# Nanobody variants against a DUF4329 domain-containing protein

The target was a DUF4329 domain-containing protein from Cystobacterineae, and the sequence used may represent a single domain of it. The site spanned several strands, nearby loops and a short stretch of helix, with a mix of aromatic, aliphatic and polar side chains.

Target sequence: MVGPFDSLMTLAPELCTVVKELPGATAGNTREGQEYCGVIYQRNFESAFYASHPSTLSHPLPMPGGRKSCRPPEFVSDPDAQTVNIYADFHSHPAITGFSPEDLQLRTQRYYFRMMFNPVCEIRLYDFQGRTVFILEGGQFVPVKRITDDLRGE

Starting binder, a nanobody (VHH): EVQVVESGGGLVQPGGSLRLSCAASGFASGTKVILMAWYRQAPGNQHERVAIIADDGNIQYRDSVKGRFTISRDNAKNTGYLQMNSLKSEDTAVYYCATSTSYLSLINNPFDYWGQGTQVTVSS

Here is the predicted structure of the unmutated complex.
């Protein structure tokens, strides 16, 4: 895992740095690129945040446009904690892109947020409940877009 | 302008109880208070989160207070409460209420609005 960190604002840049070194993580296109993913959690209601070890999707079906999606784990094994609280998932894009429509529709996990980052470490966060996309700018998440065009009610 | 005001602090013996209140007011029409939290600071220490409650009822506690403290809120009044039972000397601190209009403070983005604090002293 990656951590501890006091916040997602400090976690996300470091996590991006770790992922950038992985095979295919910065290939610049979906054909040669590889997404990596995991979850963001706290141990035993402690204040520090951790990211699970970045993993790649071993298999399910490719996403539209030839992109291979990554499925974050449902459970986290942390040898220093008996229980964890998962707040978000994360995934990387191998190209300089933002959230896809599919990224904003995958809600089977009951997390508050979805985080993504790209090869230049632009960090985006989606708040599922508020239906708002944020960017990490100046050490804070700043709102940039509200999602109003899907089947999700408010 | 937004105001956050704590009350209910005081001096109590170990094993005693106190109930803190946090009144939040002055928000623009249509603005919803999403998060209310209690922080505390003892002399020489950093601020630490004690408890947080979201408008959806999601609650988190610091491990050292879990089972002894209960956070709650009355959304109609924009008021939060911290019931503190089985108080210990290590609970002595200034307690601060913090509020936010977004979920981002669940992941430790800074809270937008803070009260001035109320002193809690636990001594025999």

All structures and outcomes described here were computed, and none rests on a binding measurement. Residues are numbered sequentially along each chain, not by an antibody scheme.

In the starting model, the binder's CDR3 loop lay against target Leu8, Met9, Phe49, Tyr112, Phe113, Gln129, Phe134 and Phe141. Asn58 in CDR2 hydrogen-bonded to target Tyr112, while framework residues Asp63 and Lys66 rested on target Phe45. Each step mutated the best design so far and was compared with it.

Step 1. Changing aspartate 56 to glutamate in CDR2 gave a variant that underperformed the starting design in silico. Asp56 had only grazed target Tyr112, and the variant could not be placed reliably on the target. Glutamate keeps the charge but reaches farther, so length may have mattered, although so faint a contact did not explain the loss. Asp56 was retained.

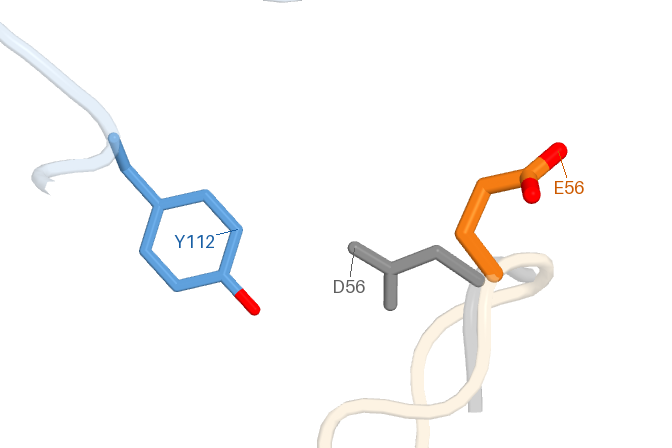
Aspartate 56 to glutamate near target Tyr112, with the variant laid onto the earlier pose, the old side chain in gray, the new one in orange and the target in blue. The close-ups each come from a single predicted structure, whose polar contacts are dashed; the text goes by what most predictions agree on, which may be fewer bonds.

Step 2. Together, tyrosine 61 to aspartate in CDR2 and tyrosine 103 to leucine in CDR3 were predicted to destabilize the complex. Tyr61 had brushed target Phe45, whereas Tyr103 had nestled against target Tyr112, Phe113 and Gln129. No dependable pose emerged for the variant. Losing the ring at 103 or placing a charge near target Phe45 could each have been costly, and neither mutation was kept.

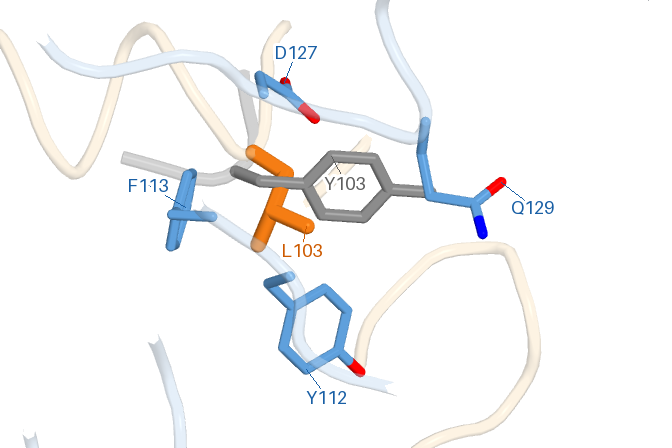
Tyrosine 103 to leucine, overlaid on the earlier pose, with target Tyr112, Phe113, Asp127 and Gln129.

Step 3. The single mutation of tyrosine 103 to glycine underperformed in silico and was dropped. It removed the entire side chain that had met target Tyr112, Phe113 and Gln129, and the binder's position became uncertain. Glycine probably left that surface uncovered and may also have loosened CDR3.

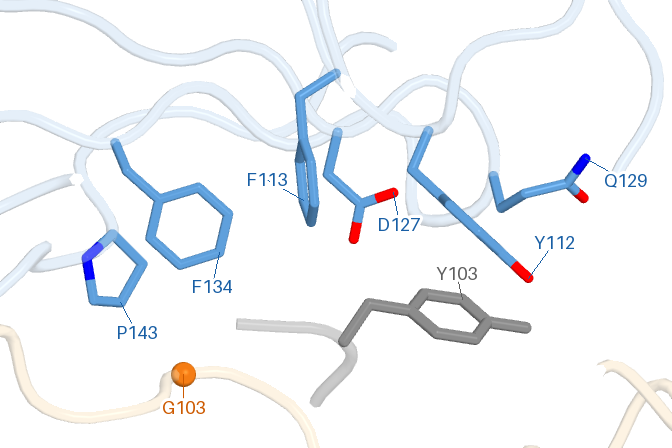
Tyrosine 103 to glycine, overlaid on the earlier pose, among target residues including Tyr112, Phe113, Gln129 and Phe134.

Step 4. Mutating tyrosine 103 to isoleucine was predicted to destabilize the complex, so Tyr103 stayed. The model was too uncertain to show what replaced the ring's contacts. Isoleucine is hydrophobic but branched and shorter, which suggested that the surface around target Tyr112 and Gln129 suited the reach, flat ring or hydroxyl of tyrosine more than nonpolar bulk alone.

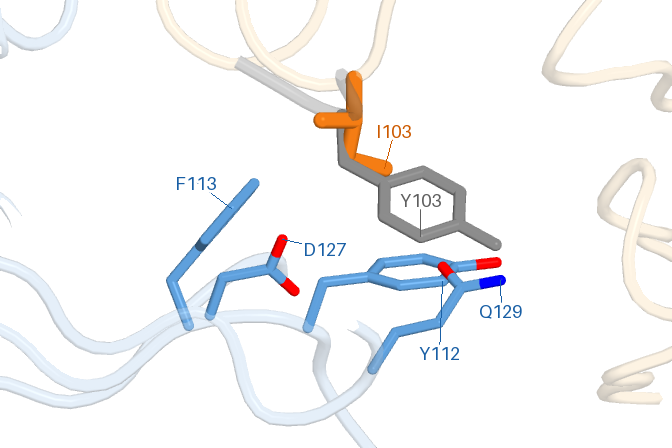
Tyrosine 103 to isoleucine beside target Tyr112, Phe113, Asp127 and Gln129.

Step 5. A variant carrying isoleucine 107 to tyrosine in CDR3 underperformed in silico and was set aside. Ile107 had sat among target Leu8, Phe49, Phe113 and Phe141, with a hydrogen bond joining its backbone to that of Leu8. Tyr107 yielded no trustworthy arrangement. A longer side chain with a polar tip plausibly fitted this hydrophobic pocket poorly.

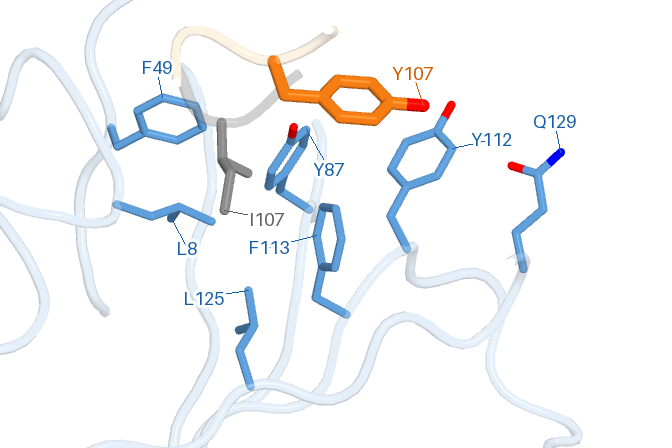
Isoleucine 107 to tyrosine, with target residues including Leu8, Phe49, Tyr87 and Phe113.

Step 6. The pairing of glutamine 60 to asparagine in CDR2 with proline 110 to asparagine in CDR3 outperformed the starting design in silico. Gln60 had skimmed target Asn85 and Tyr87, while Asn60 lay against target Phe45. Pro110 had been at the edge of target Met9, and Asn110 had no consistent partner. The binder shifted, bringing its Arg49, Ile52 and Arg62 onto Phe45, as its Lys66 left that ring and its Ile107 left target Phe49. Fuller coverage of Phe45 may have helped, but the two mutations' contributions could not be separated. Both were carried forward.

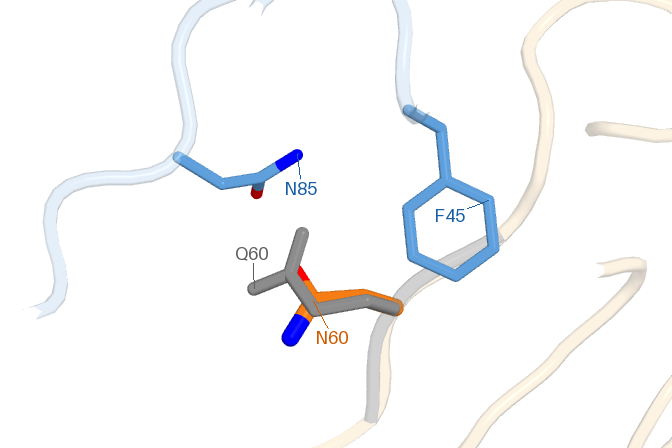
Glutamine 60 to asparagine near target Phe45 and Asn85, with the old binder laid onto the new pose.

Step 7. Combining isoleucine 52 to tyrosine in CDR2 with isoleucine 107 to tryptophan was predicted to destabilize the complex severely. Ile52 had contacted target Phe45, and Ile107 had occupied the pocket of target Leu8, Phe113 and Phe141. The variant could not be positioned with confidence. Crowding at 107 would agree with step 5, although Tyr52 may have shared the blame. Both mutations were discarded.

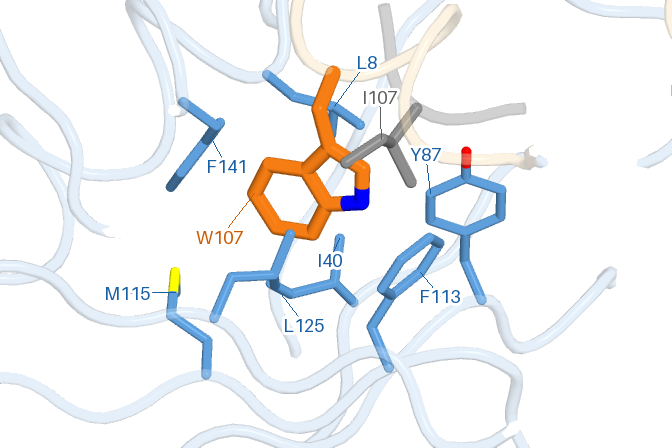
Isoleucine 107 to tryptophan, with target residues including Leu8, Tyr87, Phe113 and Phe141.

Step 8. With tyrosine 61 to isoleucine and, in CDR3, leucine 106 to tryptophan, the binder underperformed the best design so far in silico. Leu106 had leaned on target Tyr87 and Tyr112. Trp106 kept Tyr87 and hydrogen-bonded to target Gln42 but lost Tyr112, while Ile61 only brushed target Phe45 and Glu46. The pose moved, so that binder Arg49, Ile52 and Asn60 left Phe45 and Lys66 returned to it. The bulky indole may have displaced the binder, and the pair was not kept.

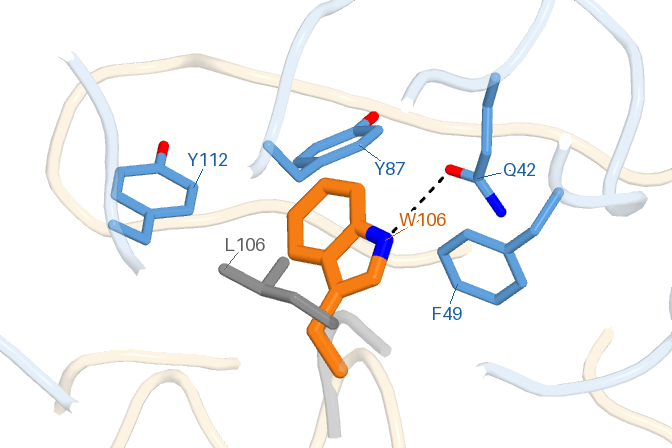
Leucine 106 to tryptophan beside target Gln42, Phe49, Tyr87 and Tyr112.

Step 9. On its own, tyrosine 61 to isoleucine was predicted to stabilize the complex and was carried forward. Where Tyr61 had hardly reached target Phe45, Ile61 formed a main-chain hydrogen bond with its backbone. In the shifted pose, binder Asp56 settled against target Tyr112 and binder Asn58 contacted and hydrogen-bonded to target Asn85, although Arg49, Ile52 and Asn60 no longer rested on Phe45. Since the new bond at 61 used backbone atoms, the side chain probably acted indirectly, by changing how CDR2 sat. This result also implicated Trp106 in the previous loss.

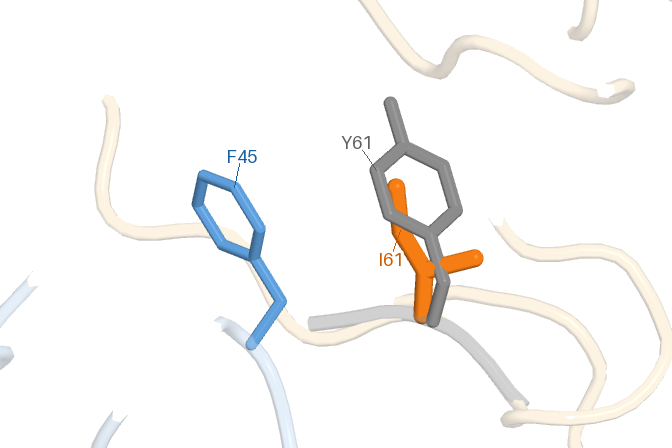
Tyrosine 61 to isoleucine at target Phe45, with the old binder laid onto the new pose.

Step 10. Changing serine 102 to histidine in CDR3 produced a design that underperformed in silico and was not kept. Ser102 had lightly touched target Asp127 and Gln129, and His102 grazed only Gln129. Elsewhere, binder Ile61 and Lys66 gained contact with target Phe45 as Ile59 lost it. Hydrogen bonds from binder Asn60 and Lys66 to the target backbone at Phe45 and Asn44, respectively, also disappeared. Those distant losses may have mattered, as the local contacts explained little.

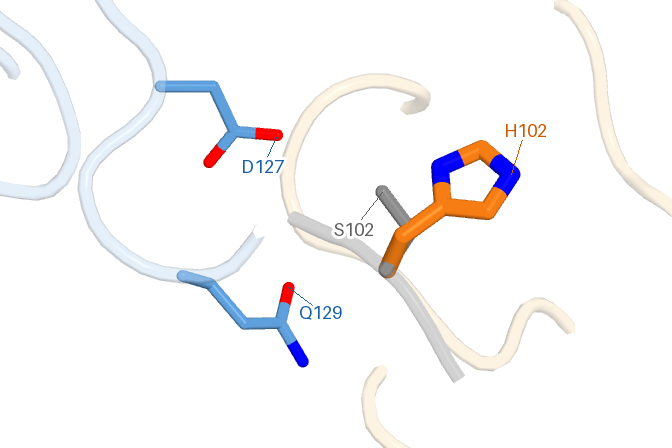
Serine 102 to histidine near target Asp127 and Gln129.

Step 11. Mutating isoleucine 59 to tyrosine in CDR2 gave a variant that outperformed the best design so far in silico and replaced it. Both side chains lay against target Phe45. The backbone hydrogen bond from position 59 to target Asn85 was absent in this model, as were bonds from binder Asn58 to Asn85 and from binder Asn60 to the target backbone at Phe45 and Glu46. Contact between aromatic rings may have outweighed those losses.

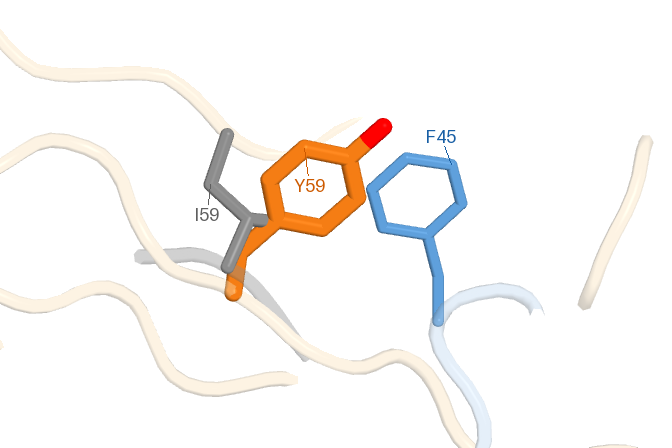
Isoleucine 59 to tyrosine beside target Phe45.

Step 12. Isoleucine 34 to valine in CDR1, made together with serine 102 to histidine, was predicted to stabilize the complex, and both were carried forward. Position 34 remained in marginal contact with target Gln129, and position 102 kept its light touch on Gln129 while leaving Asp127. Binder Leu104 lost contact with target Phe113 and Asp127. These changes did not account for the gain. Step 10 hinted that Val34 was responsible or made room for histidine, but valine was never tried alone and Tyr59 had arrived in between.

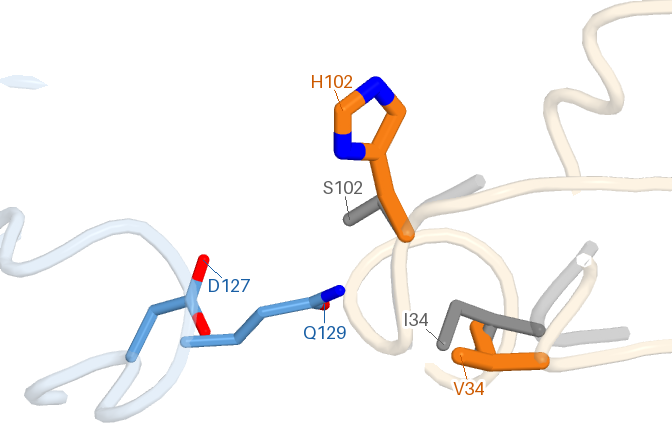
Serine 102 to histidine and isoleucine 34 to valine, with target Asp127 and Gln129.

Step 13. The variant with valine 34 to glutamate underperformed by a wide margin in silico and was rejected. Val34 had only just reached target Gln129, and Glu34 left the binder without a reliable pose. So small a contact could hardly explain the drop. A charge here may have disturbed the support for CDR3 or been repelled by target Asp127.

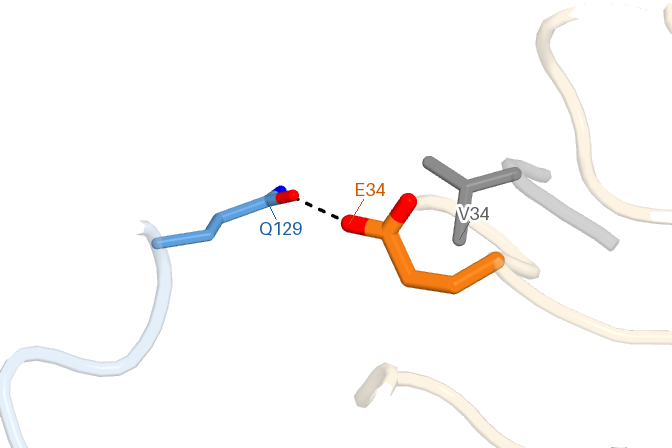
Valine 34 to glutamate near target Gln129.

Step 14. Changing tyrosine 103 to serine was predicted to destabilize the complex greatly, and tyrosine was retained. Tyr103 had pressed against target Tyr112 and Gln129, with its backbone hydrogen-bonded to the latter. Ser103 still bonded to Gln129 but lost the ring's packing. The binder also moved, breaking Asn58's contact with target Asn85 and the backbone hydrogen bond from Tyr59 to that residue, which had reappeared by then. As with the other replacements at 103, the missing aromatic ring seemed the likeliest cause.

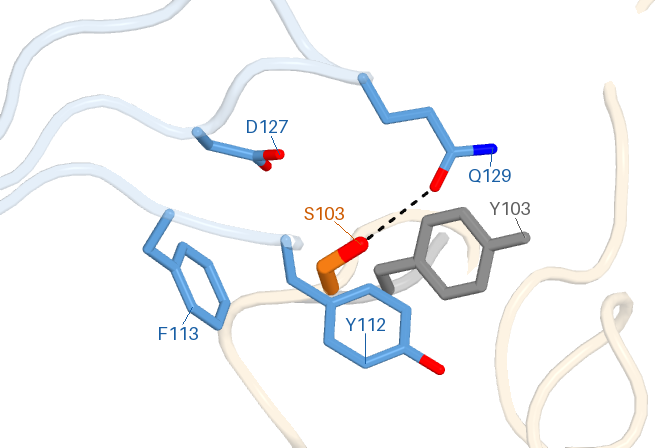
Tyrosine 103 to serine beside target Tyr112, Phe113, Asp127 and Gln129.

Step 15. A design combining valine 34 to tyrosine with isoleucine 61 to tyrosine underperformed in silico, and neither mutation was kept. Tyr34 made fuller contact with target Gln129 than valine had, and Tyr61 preserved the main-chain hydrogen bond with target Phe45, which therefore did not require isoleucine. The contacts left the loss unexplained, though extra bulk at either position may have contributed.

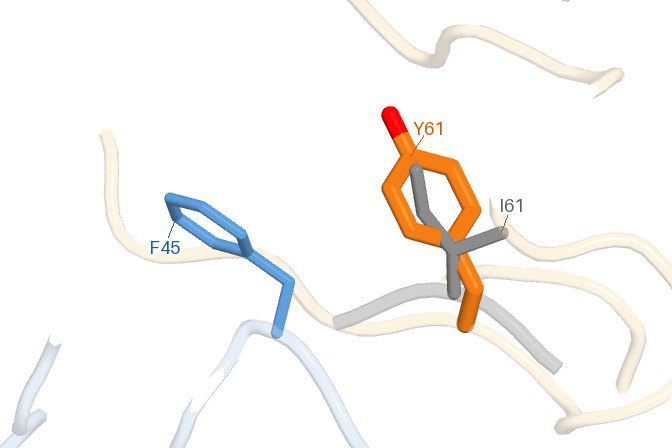
Isoleucine 61 to tyrosine beside target Phe45.

The best design overall came from step 12 and far outperformed the start in silico, with a confidently modelled interface. It differed from the start by Val34, Tyr59, Asn60, Ile61, His102 and Asn110.

Final sequence: EVQVVESGGGLVQPGGSLRLSCAASGFASGTKVVLMAWYRQAPGNQHERVAIIADDGNYNIRDSVKGRFTISRDNAKNTGYLQMNSLKSEDTAVYYCATSTHYLSLINNNFDYWGQGTQVTVSS

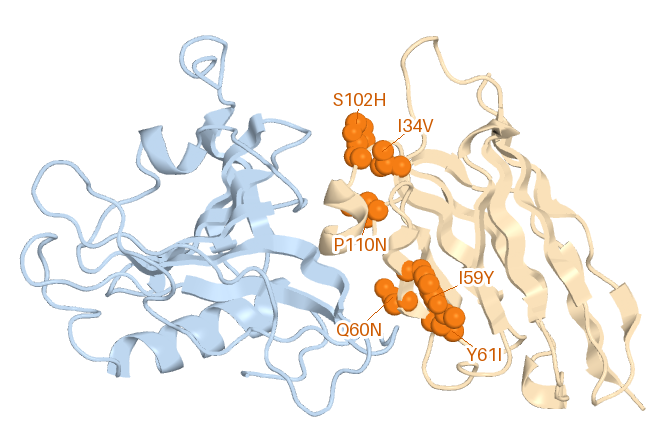
The whole final complex, with the target in pale blue, the binder in pale orange and the side chains that differ from the start as orange spheres.

For this target, the predictions favored a CDR3 with closely fitted hydrophobic side chains. That meant aromatic Tyr103 against target Tyr112 and Gln129, Leu104 on target Phe134, Leu106 on target Tyr87 and Tyr112, and compact Ile107 among target Leu8, Phe113 and Phe141. The backbones of binder Thr101 and Tyr103 added hydrogen bonds to Gln129.

In CDR2, they favored aromatic Tyr59 on target Phe45 and aliphatic Ile61, bonded to it through the backbone. Short polar side chains completed the surface, with Asp56 and Asn58 hydrogen-bonding to target Tyr112, and Asn60 to target Gln42 and Tyr87. Framework Lys66 supplied a salt bridge to target Glu46.

The predictions disfavored smaller, nonaromatic residues at binder position 103, tyrosine at 107, and glutamate at 34 or 56. Tryptophan at 106 also fared poorly, and histidine at 102 was favored only in a design containing Val34 and Tyr59. Tryptophan at 107 and tyrosine at 34 or 52 were suspect, though only on the evidence of paired mutations.